The target is the large ribosomal subunit protein mL49 from Agaricomycetidae.

Target sequence: MTKGSRALSTSPVLASTATGHPYSVPRNSRGSLPVYTDIRNAGTRHQTLIRNIDGDPNALVKDLTKALFSDLAHVRVQVTHHRHIVISGGRFKHKIVDWLKAKGF

Starting antibody Fv, with the heavy and light chains each numbered sequentially: VH: QVQLQQPGAELVKPGASVKLSCKASGYTITDYWTNWVKQRPGQGLEWIGNVLLEEGMLNYNEKFKNKATLTVDTSSSTAYMQLSSLTSDDSAFYYCVRTEGETDWYWGQGTLVTVSA VL: EIVMTQAAPSVPVTPGESVSISCRSSKSLVDSDGGTDLNWFLQRPGQSPQLLIYRVSERHSGVPDRFSGSGSETAFTLRTSRVEAEDVGVYYCMQALNDLITFGSGTKLELK

Folding the sequences together gives this model.
Amino acid sequence: MTKGSRALSTSPVLASTATGHPYSVPRNSRGSLPVYTDIRNAGTRHQTLIRNIDGDPNALVKDLTKALFSDLAHVRVQVTHHRHIVISGGRFKHKIVDWLKAKGF
Amino acid sequence: QVQLQQPGAELVKPGASVKLSCKASGYTITDYWTNWVKQRPGQGLEWIGNVLLEEGMLNYNEKFKNKATLTVDTSSSTAYMQLSSLTSDDSAFYYCVRTEGETDWYWGQGTLVTVSA
Amino acid sequence: EIVMTQAAPSVPVTPGESVSISCRSSKSLVDSDGGTDLNWFLQRPGQSPQLLIYRVSERHSGVPDRFSGSGSETAFTLRTSRVEAEDVGVYYCMQALNDLITFGSGTKLELK
């Protein structure tokens, strides 16, 4: 007597609007997360940009700040142009990309 | 602990070159800007230039582009500045400075270069 | 090149006094995105410089609230409302537009 086995589907980390995240971060046309570095003023101004957020970018700001920046008092995370996030005070591209991937994006 | 270790002094002759070292510890040297700053005794601060290997960026102050050469040896975690064709005007403290964005500034203790016949 | 000028090379002070240190730039420090990144550093005797103020008016971590910065475009002021003995040293303004960092000439704050 053997139990039937079925292939367990990996539970996909669903797009945020489909899985209870009030936001999603679609990949760009090259298949990469739209997270970019902006370096100015001989490195005395660093910004990290997240572009083209769908849904509620303010909810993403809240989650991102709590997860990655709560102990960095001078880092600012702001929504711009309704669909983008600017992170001021450092170069955080790899940290943000890893975090977004862990959320299934 | 972030630390930038510089030798305390270098005595050099006019016309020679000197290579100043800045040993980084407590962080990965390729991931942060290394800046160099000149200060003559009792005088102000002059920025020489900086380098960020992770982004392949190198900036020089025009005044120093024919005087200073900035390099980084990742295997020893050491930044270098070579000063060429030394004159008495080059006698100064030289700081290495780690920076990241607006607020992350860590200064070495400086190397006093004395150019004397 | 942007020239940073601090007109007063030294300011003698008595502990508890309020003092202001001025810095002027030869060109506007407003960046293409509208931001202004004017910084202030303190170099205490025998020490390396340390950041006090960034973005014109933001205190760096651990800087006492008696320090404040203000200004816009080409004219900037660092103020301390109650000078203490530990505030002695040379104050430098700094800017970095067009990938060229330049410091002001310095203002030495010294006890009378």
């Amino acid at each position: 007597m053997t139990k039937g086995s079925r292939a367990l589907s990996t539970s996909p980390v669903l797009a945020s609007t489909a899985t209870g995240h009030p936001y999603s971060v679609p990949r760009n046309s090259r298949g990469s997360l739209p997270v970019y570095t902006d370096i100015r003023n001989a490195g005395t101004r660093h910004q990290t940009l997240i572009r083209n957020i769908d849904g509620d970018p303010n909810a993403l700001v809240k989650d991102l700040t709590k997860a990655l920046f709560s102990d960095l008092a001078h880092v600012r995370v702001q929504v711009t142009h309704h669909r983008h996030i600017v992170i001021s005070g450092g170069r955080f591209k790899h940290k943000i990309v890893d975090w977004l991937k862990a959320k299934g994006f | 602990q972030v630390q930038l270790q510089q030798p305390g002094a270098e005595l050099v002759k006019p016309g020679a070159s000197v290579k100043l070292s800045c040993k980084a510890s407590g962080y990965t040297i390729t991931d942060y800007w290394t800046n160099w700053v000149k200060q003559r005794p009792g005088q102000g601060l002059e920025w020489i230039g900086n380098v960020l290997l992770e982004e392949g960026m190198l900036n020089y102050n025009e005044k120093f582009k024919n005087k200073a050469t900035l390099t980084v040896d990742t295997s020893s975690s050491t930044a270098y500045m070579q000063l060429s064709s030394l004159t008495s005007d080059d006698s100064a403290f030289y700081y290495c400075v780690r920076t990241e964005g607006e607020t992350d500034w860590y200064w070495g203790q400086g190397t006093l270069v004395t150019v004397s016949a | 090149e942007i020239v940073m000028t601090q007109a007063a090379p030294s300011v003698p002070v008595t502990p508890g006094e309020s003092v202001s240190i001025s810095c002027r730039s030869s060109k506007s420090l407003v960046d293409s995105d509208g931001g202004t990144d004017l910084n202030w550093f303190l170099q205490r005797p025998g020490q390396s410089p340390q950041l006090l103020i960034y973005r014109v008016s933001e205190r760096h971590s651990g800087v006492p609230d008696r320090f404040s910065g203000s200004g816009s475009e080409t004219a900037f002021t660092l103020r301390t409302s109650r000078v203490e003995a530990e505030d002695v040293g040379v104050y430098y303004c700094m800017q970095a537009l067009n990938d060229l960092i330049t410091f002001g000439s310095g203002t030495k704050l010294e006890l009378k």

All structures and binding outcomes described here are computed, and none is measured experimentally.

## Mutant 1: heavy N50P

Heavy N50P, in CDR-H2, greatly reduces predicted binding. The asparagine hydrogen-bonds to the backbone of target A42, whereas proline has no polar side chain and restricts its own backbone. The mutant cannot be placed on the target with confidence, so the lost bond and a distorted loop are both possible causes. The starting design remains the template.

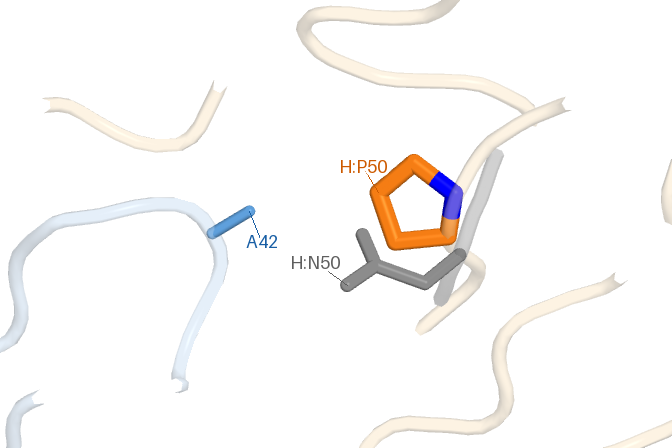
Heavy N50P is overlaid on the earlier pose near target A42, with the old side chain gray, the new one orange and target residues blue. Throughout, dashed lines are the polar contacts of just the one model drawn; the text counts only contacts that most of the models share.

## Mutant 2: heavy D31T/E100Q/T103Y

Predicted binding is improved by heavy D31T/E100Q/T103Y. In CDR-H1, heavy T31 only grazes target R91, to which the aspartate made a backbone hydrogen bond. In CDR-H3, heavy Q100 rests against target H46 and R91 without the glutamate's hydrogen bond to the former or salt bridge to the latter. Heavy Y103, like the threonine, contacts target H74. Its broader ring may outweigh the lost polar contacts, but this mutant isolates no substitution. All three enter the template.

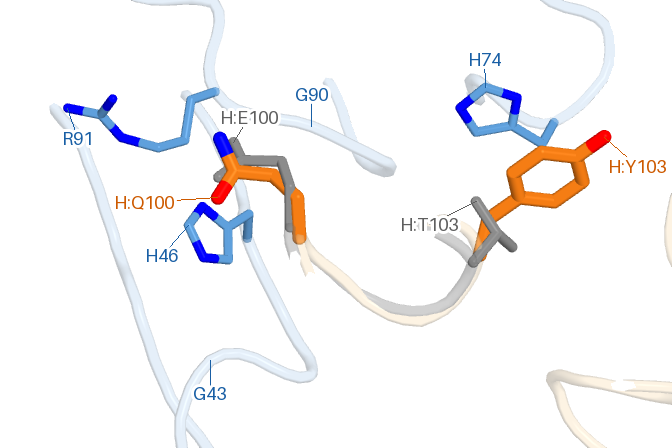
Heavy E100Q and T103Y are shown with target H46, H74, G90 and R91.

## Mutant 3: light D99N

With light D99N, in CDR-L3, predicted binding is essentially unchanged. Both side chains hydrogen-bond to the backbone of target N41 and A42 and lie against A42. Backbone groups can pair with a neutral amide as well as a carboxylate, so the charge appears dispensable. The template keeps aspartate.

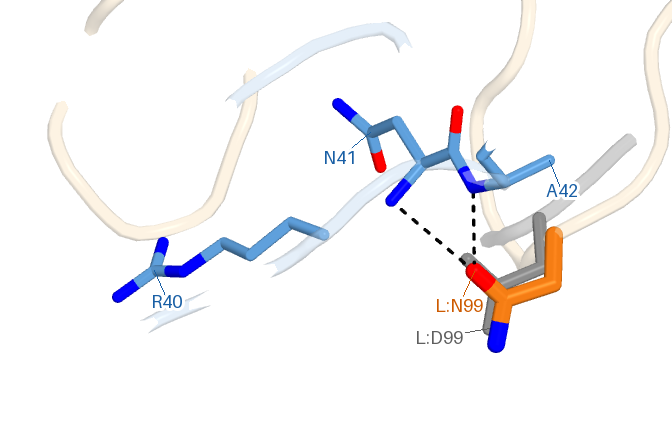
Light D99N is shown with target R40, N41 and A42.

## Mutant 4: heavy W33F

Heavy W33F, in CDR-H1, improves predicted binding. Tryptophan covers target I39, A42 and G43 and hydrogen-bonds to H46, while phenylalanine retains only I39 and G43 in this model. Nearby, heavy T31 settles against target R91 and heavy Q100 bonds to its backbone, although heavy Q100 leaves target H46 and heavy E55 loses its salt bridge to R91. The smaller ring may let its neighbours fit more closely. Heavy F33 is carried forward.

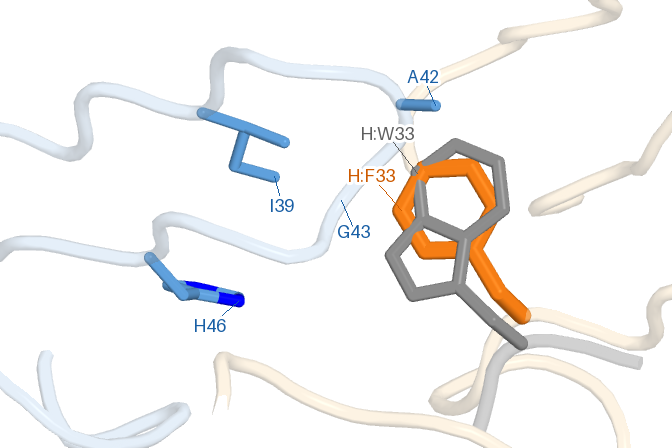
Heavy W33F is shown with target I39, A42, G43 and H46.

## Mutant 5: heavy G101Q, light A96Q/N98T

Combining heavy G101Q with light A96Q/N98T sharply reduces predicted binding. In the template, heavy G101 makes a backbone-to-backbone hydrogen bond with target G43. In CDR-L3, light A96 sits against target N41 and T44, and light N98 brushes N41. The mutant yields no reliable complex. Glutamines may crowd these small, close-fitting sites, but the cause cannot be assigned, and the template stands.

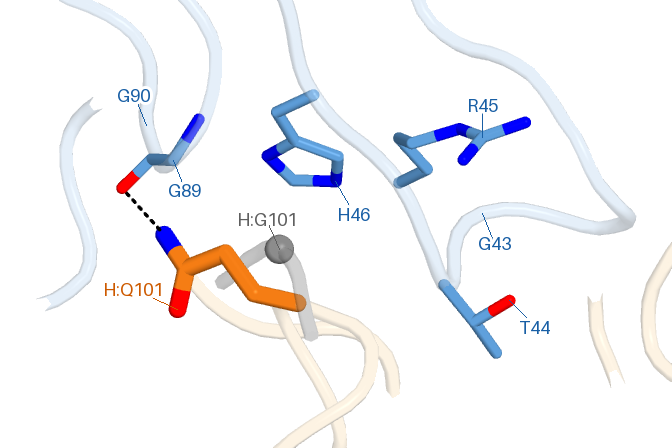
Heavy G101Q is shown with target G43, T44, R45, H46, G89 and G90.

## Mutant 6: heavy E102R

Predicted binding is greatly reduced by heavy E102R, in CDR-H3. The backbone hydrogen bond to target T44 survives, and light S32 switches its hydrogen bond from target R40 to R45. These contacts do not explain the loss. A long, positive side chain may be poorly tolerated on this arginine-rich surface. The substitution is discarded.

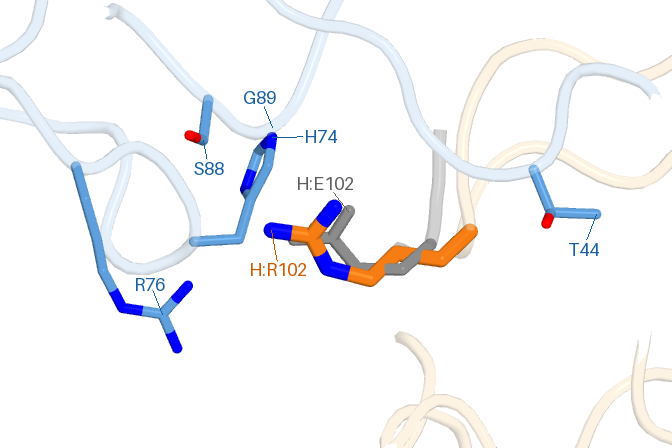
Heavy E102R is shown with target T44, H74, R76, S88 and G89.

## Mutant 7: heavy L53P/E54D/Q100E

For heavy L53P/E54D/Q100E, predicted binding is strongly reduced. In CDR-H2, heavy position 53 has no stable target contact with either residue, and heavy D54 preserves the salt bridge to target R91. Heavy E100 keeps the glutamine's contacts with R91 and adds target H46 and G90. Heavy E55 regains its salt bridge to R91, and heavy T31 exchanges packing there for a backbone hydrogen bond. The contacts give no clear reason for the result, though proline strain or clustered negative charge could contribute. The template is retained.

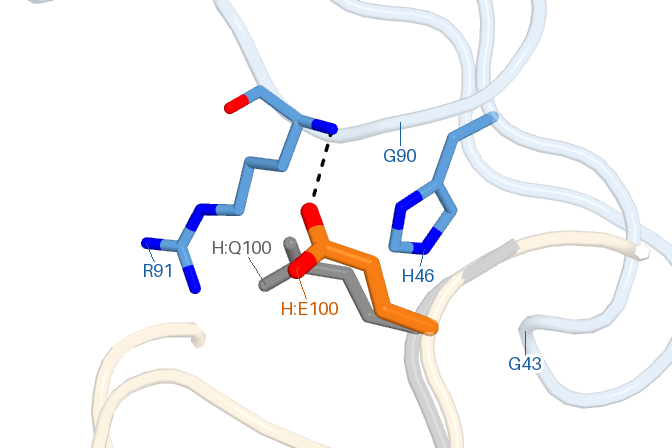
Heavy Q100E is shown with target G43, H46, G90 and R91.

## Mutant 8: heavy F33L/G101H, light D99E

Heavy F33L/G101H with light D99E reduces predicted binding by a wide margin. Heavy L33 keeps target G43 but loses I39. Heavy H101 reaches target R45, H46 and G89 and bonds to the H46 backbone, giving up the glycine's bond to G43. Light E99 retains the bonds to the target N41 and A42 backbone, but leans on R40 instead of A42. Heavy Q100 also loses target R91, while heavy E55 engages it. The histidine may displace CDR-H3, although it is not tested alone. Nothing is carried forward.

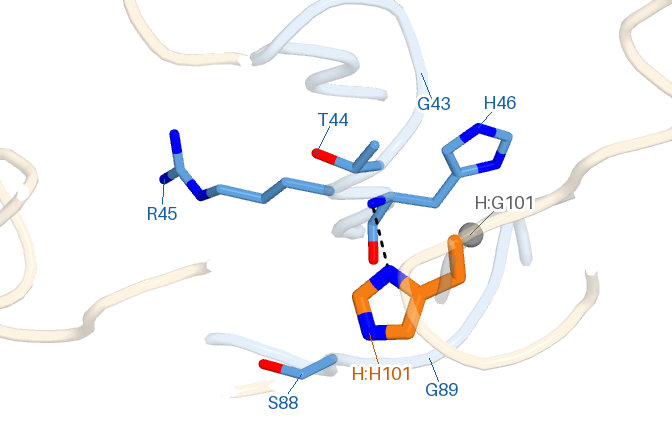
Heavy G101H is shown with target G43, T44, R45, H46, S88 and G89.

## Mutant 9: heavy E102S

With heavy E102S, predicted binding is improved. Serine keeps the backbone bond to target T44, heavy Q100 gains contact with target G90, and light N98 forms a backbone hydrogen bond to target N41. Light S32 moves from target R40 to R45, as it also does in mutant 6, so that shift is unlikely to explain the gain. Since heavy position 102 engages through its backbone, a small side chain may simply fit better than glutamate or arginine. This mutant becomes the template.

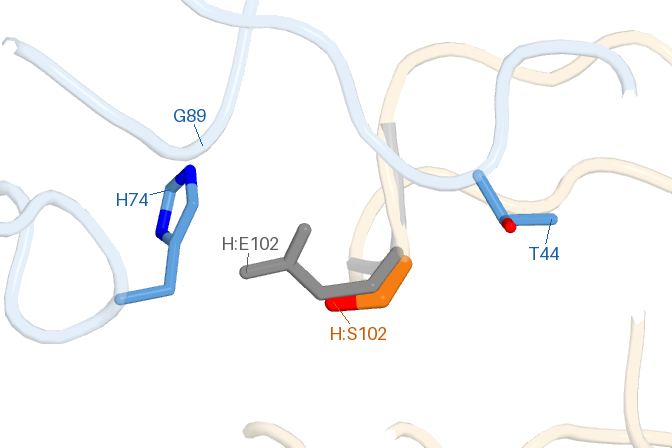
Heavy E102S is shown with target T44, H74 and G89.

## Mutant 10: light R55K

Light R55K, in CDR-L2, leaves predicted binding about the same. Arginine hydrogen-bonds to the backbone of target H74 but lies near the like charge of target R76. Lysine makes no lasting contact, and light S32 regains a bond to target R40. The lost bond and the relieved repulsion may roughly cancel. Arginine stays in the template.

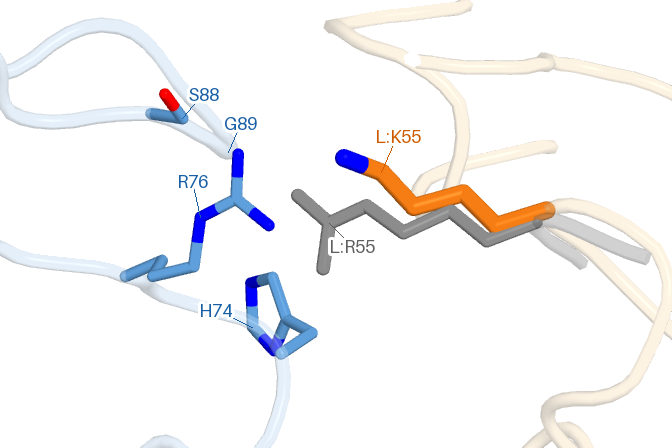
Light R55K is shown with target H74, R76, S88 and G89.

## Mutant 11: heavy Q100E/G101Y/Y103L

Heavy Q100E/G101Y/Y103L gives much reduced predicted binding. Heavy E100 holds target R91 and trades G90 for H46. Heavy Y101 keeps the bond to target G43 and extends to H74 and G89, while heavy L103 still touches H74. Light S32 loses its bond to target R45, and light D33 its packing there. Added bulk at heavy 101 and the missing ring at heavy 103 are both plausible causes. The template is kept.

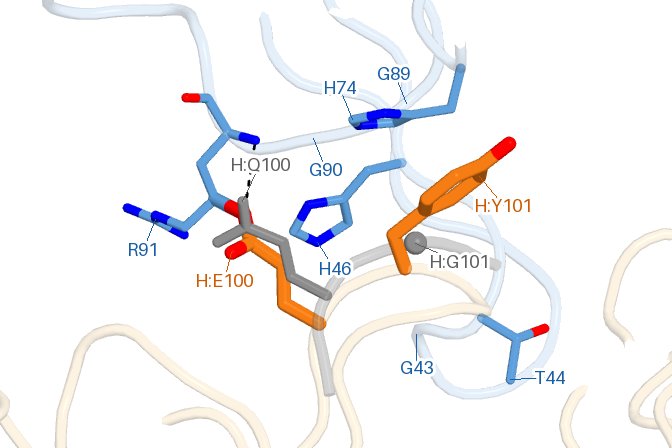
Heavy G101Y and Q100E are shown with target G43, T44, H46, H74, G89, G90 and R91.

## Mutant 12: heavy T31S/E54L, light D33L

Predicted binding is steeply reduced with heavy T31S/E54L and light D33L. Heavy S31 only skims target R91, and heavy L54 replaces a salt bridge to it with nonpolar contact. In CDR-L1, light D33 lies along target R45 and forms a salt bridge, whereas leucine scarcely reaches R45 or Q47. Light D31 also loses a bond to target N41. Removing acidic partners from both arginines is a likely cause, though neither substitution is isolated. None is adopted.

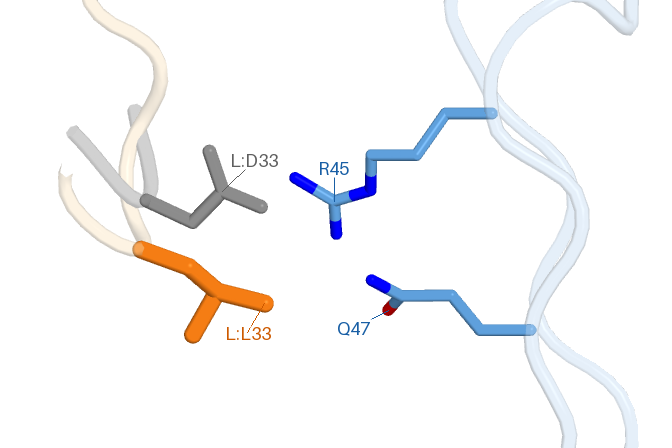
Light D33L is shown with target R45 and Q47.

## Mutant 13: heavy T31V/Y103N, light N98F

Heavy T31V/Y103N plus light N98F greatly reduces predicted binding. Heavy V31 and N103 keep only marginal contact with target R91 and H74, respectively, and light F98 loses the backbone bond to target N41. Light Y54 also leaves target H74, and heavy F33 loses a contact with target A42 that is present in the current template. A new bond from heavy E54 to target H94 apparently cannot offset this widespread loosening. The template stands.

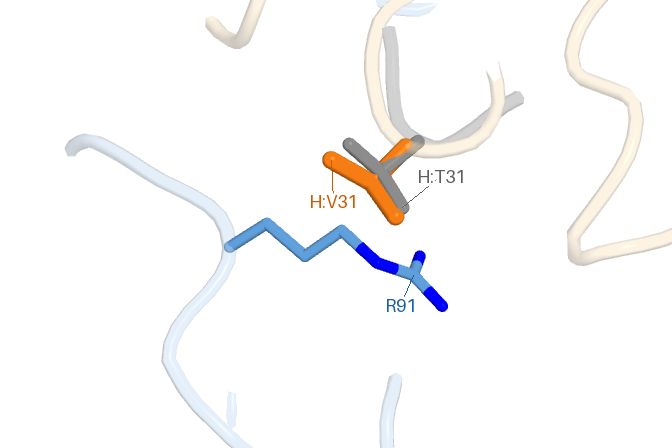
Heavy T31V is shown with target R91.

## Mutant 14: light D99N

Repeated on the current template, light D99N again leaves predicted binding essentially unchanged. The bonds to the target N41 and A42 backbone persist, though light N98 loses its bond to N41. Hydrogen bonding again seems to matter more than charge at light 99. Aspartate is retained.

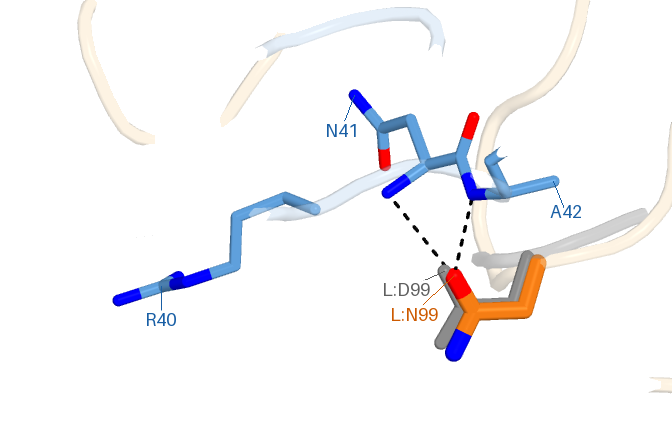
Light D99N is shown with target R40, N41 and A42.

## Mutant 15: light R55G/A96G/I101V

Predicted binding is reduced by light R55G/A96G/I101V. Light G55 loses the bond to target H74. In CDR-L3, light G96 and V101 make only faint contact where alanine met target N41 and T44 and isoleucine met A42. Light D37 gains a bond to target T44, but light S32 and D33 loosen around target R45. Shortening these side chains probably leaves the interface underfilled. The template is unaltered.

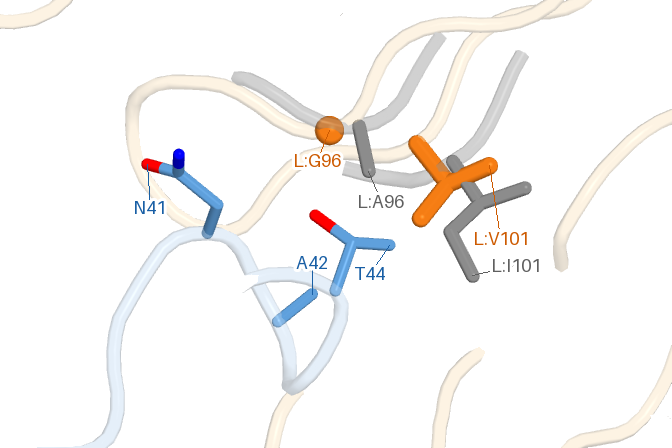
Light A96G and I101V are shown with target N41, A42 and T44.

## Mutant 16: heavy Y103T

Heavy Y103T, a return to the starting residue, greatly reduces predicted binding. Threonine still contacts target H74, but heavy F33 loses target A42, light S32 shifts from target R45 to R40, and light D33 no longer lies along R45. This single substitution suggests that the tyrosine ring steadies the wider interface, and that it contributed to the gain in mutant 2. Tyrosine is retained.

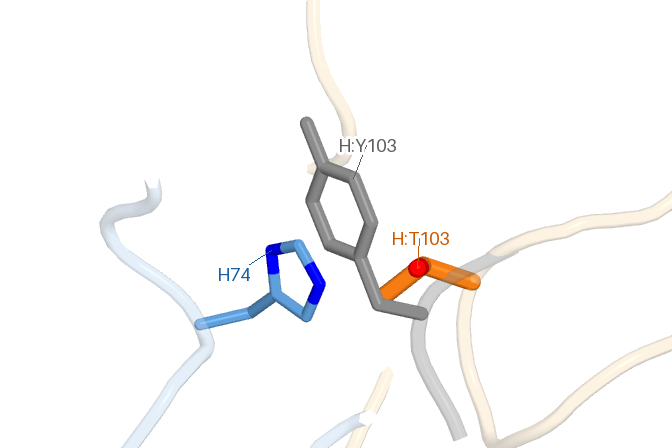
Heavy Y103T is shown with target H74.

## Final design and target preferences

The best design is mutant 9, which carries heavy D31T/W33F/E100Q/E102S/T103Y and the original light chain. Its interface is modelled with confidence, and its predicted binding is greatly improved over the start.

Final sequence: VH: QVQLQQPGAELVKPGASVKLSCKASGYTITTYFTNWVKQRPGQGLEWIGNVLLEEGMLNYNEKFKNKATLTVDTSSSTAYMQLSSLTSDDSAFYYCVRTQGSYDWYWGQGTLVTVSA VL: EIVMTQAAPSVPVTPGESVSISCRSSKSLVDSDGGTDLNWFLQRPGQSPQLLIYRVSERHSGVPDRFSGSGSETAFTLRTSRVEAEDVGVYYCMQALNDLITFGSGTKLELK

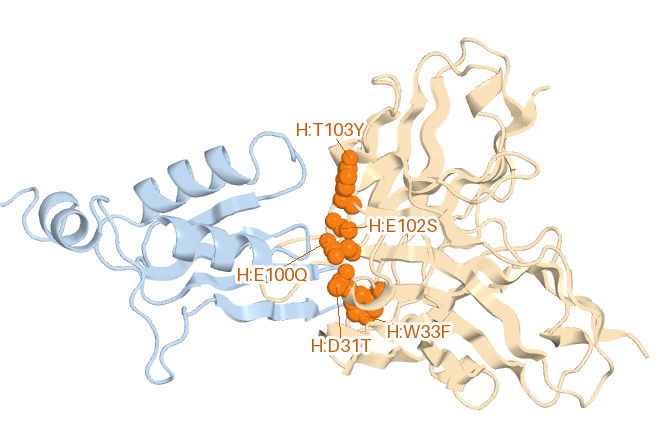
The final complex is shown with the target pale blue, the binder pale orange and side chains that differ from the start as orange spheres.

The predictions favor a close fit around the target loop from N41 to T44. Heavy G101 and S102 pair with its backbone and suit small side chains. Heavy N50 and light D99 supply further hydrogen bonds, with asparagine equally acceptable at light 99. Heavy F33, preferred to tryptophan, covers target I39, A42 and G43, while light A96 and I101 fill the space beside the loop. At target H74, tyrosine is clearly favored over threonine at heavy 103.

The flanking target arginines appear to want acidic partners: light D31 and D33 for R45, and heavy E54 for R91. More acid is not necessarily better, since the best design has neutral T31 and Q100 on the heavy chain beside R91.

The predictions argue against proline at heavy 50, arginine at heavy 102 and threonine at heavy 103. On evidence from combined substitutions only, they also disfavor enlarging heavy G101, replacing the salt-bridging acids with leucine, and trimming the light-chain side chains that cradle the target loop.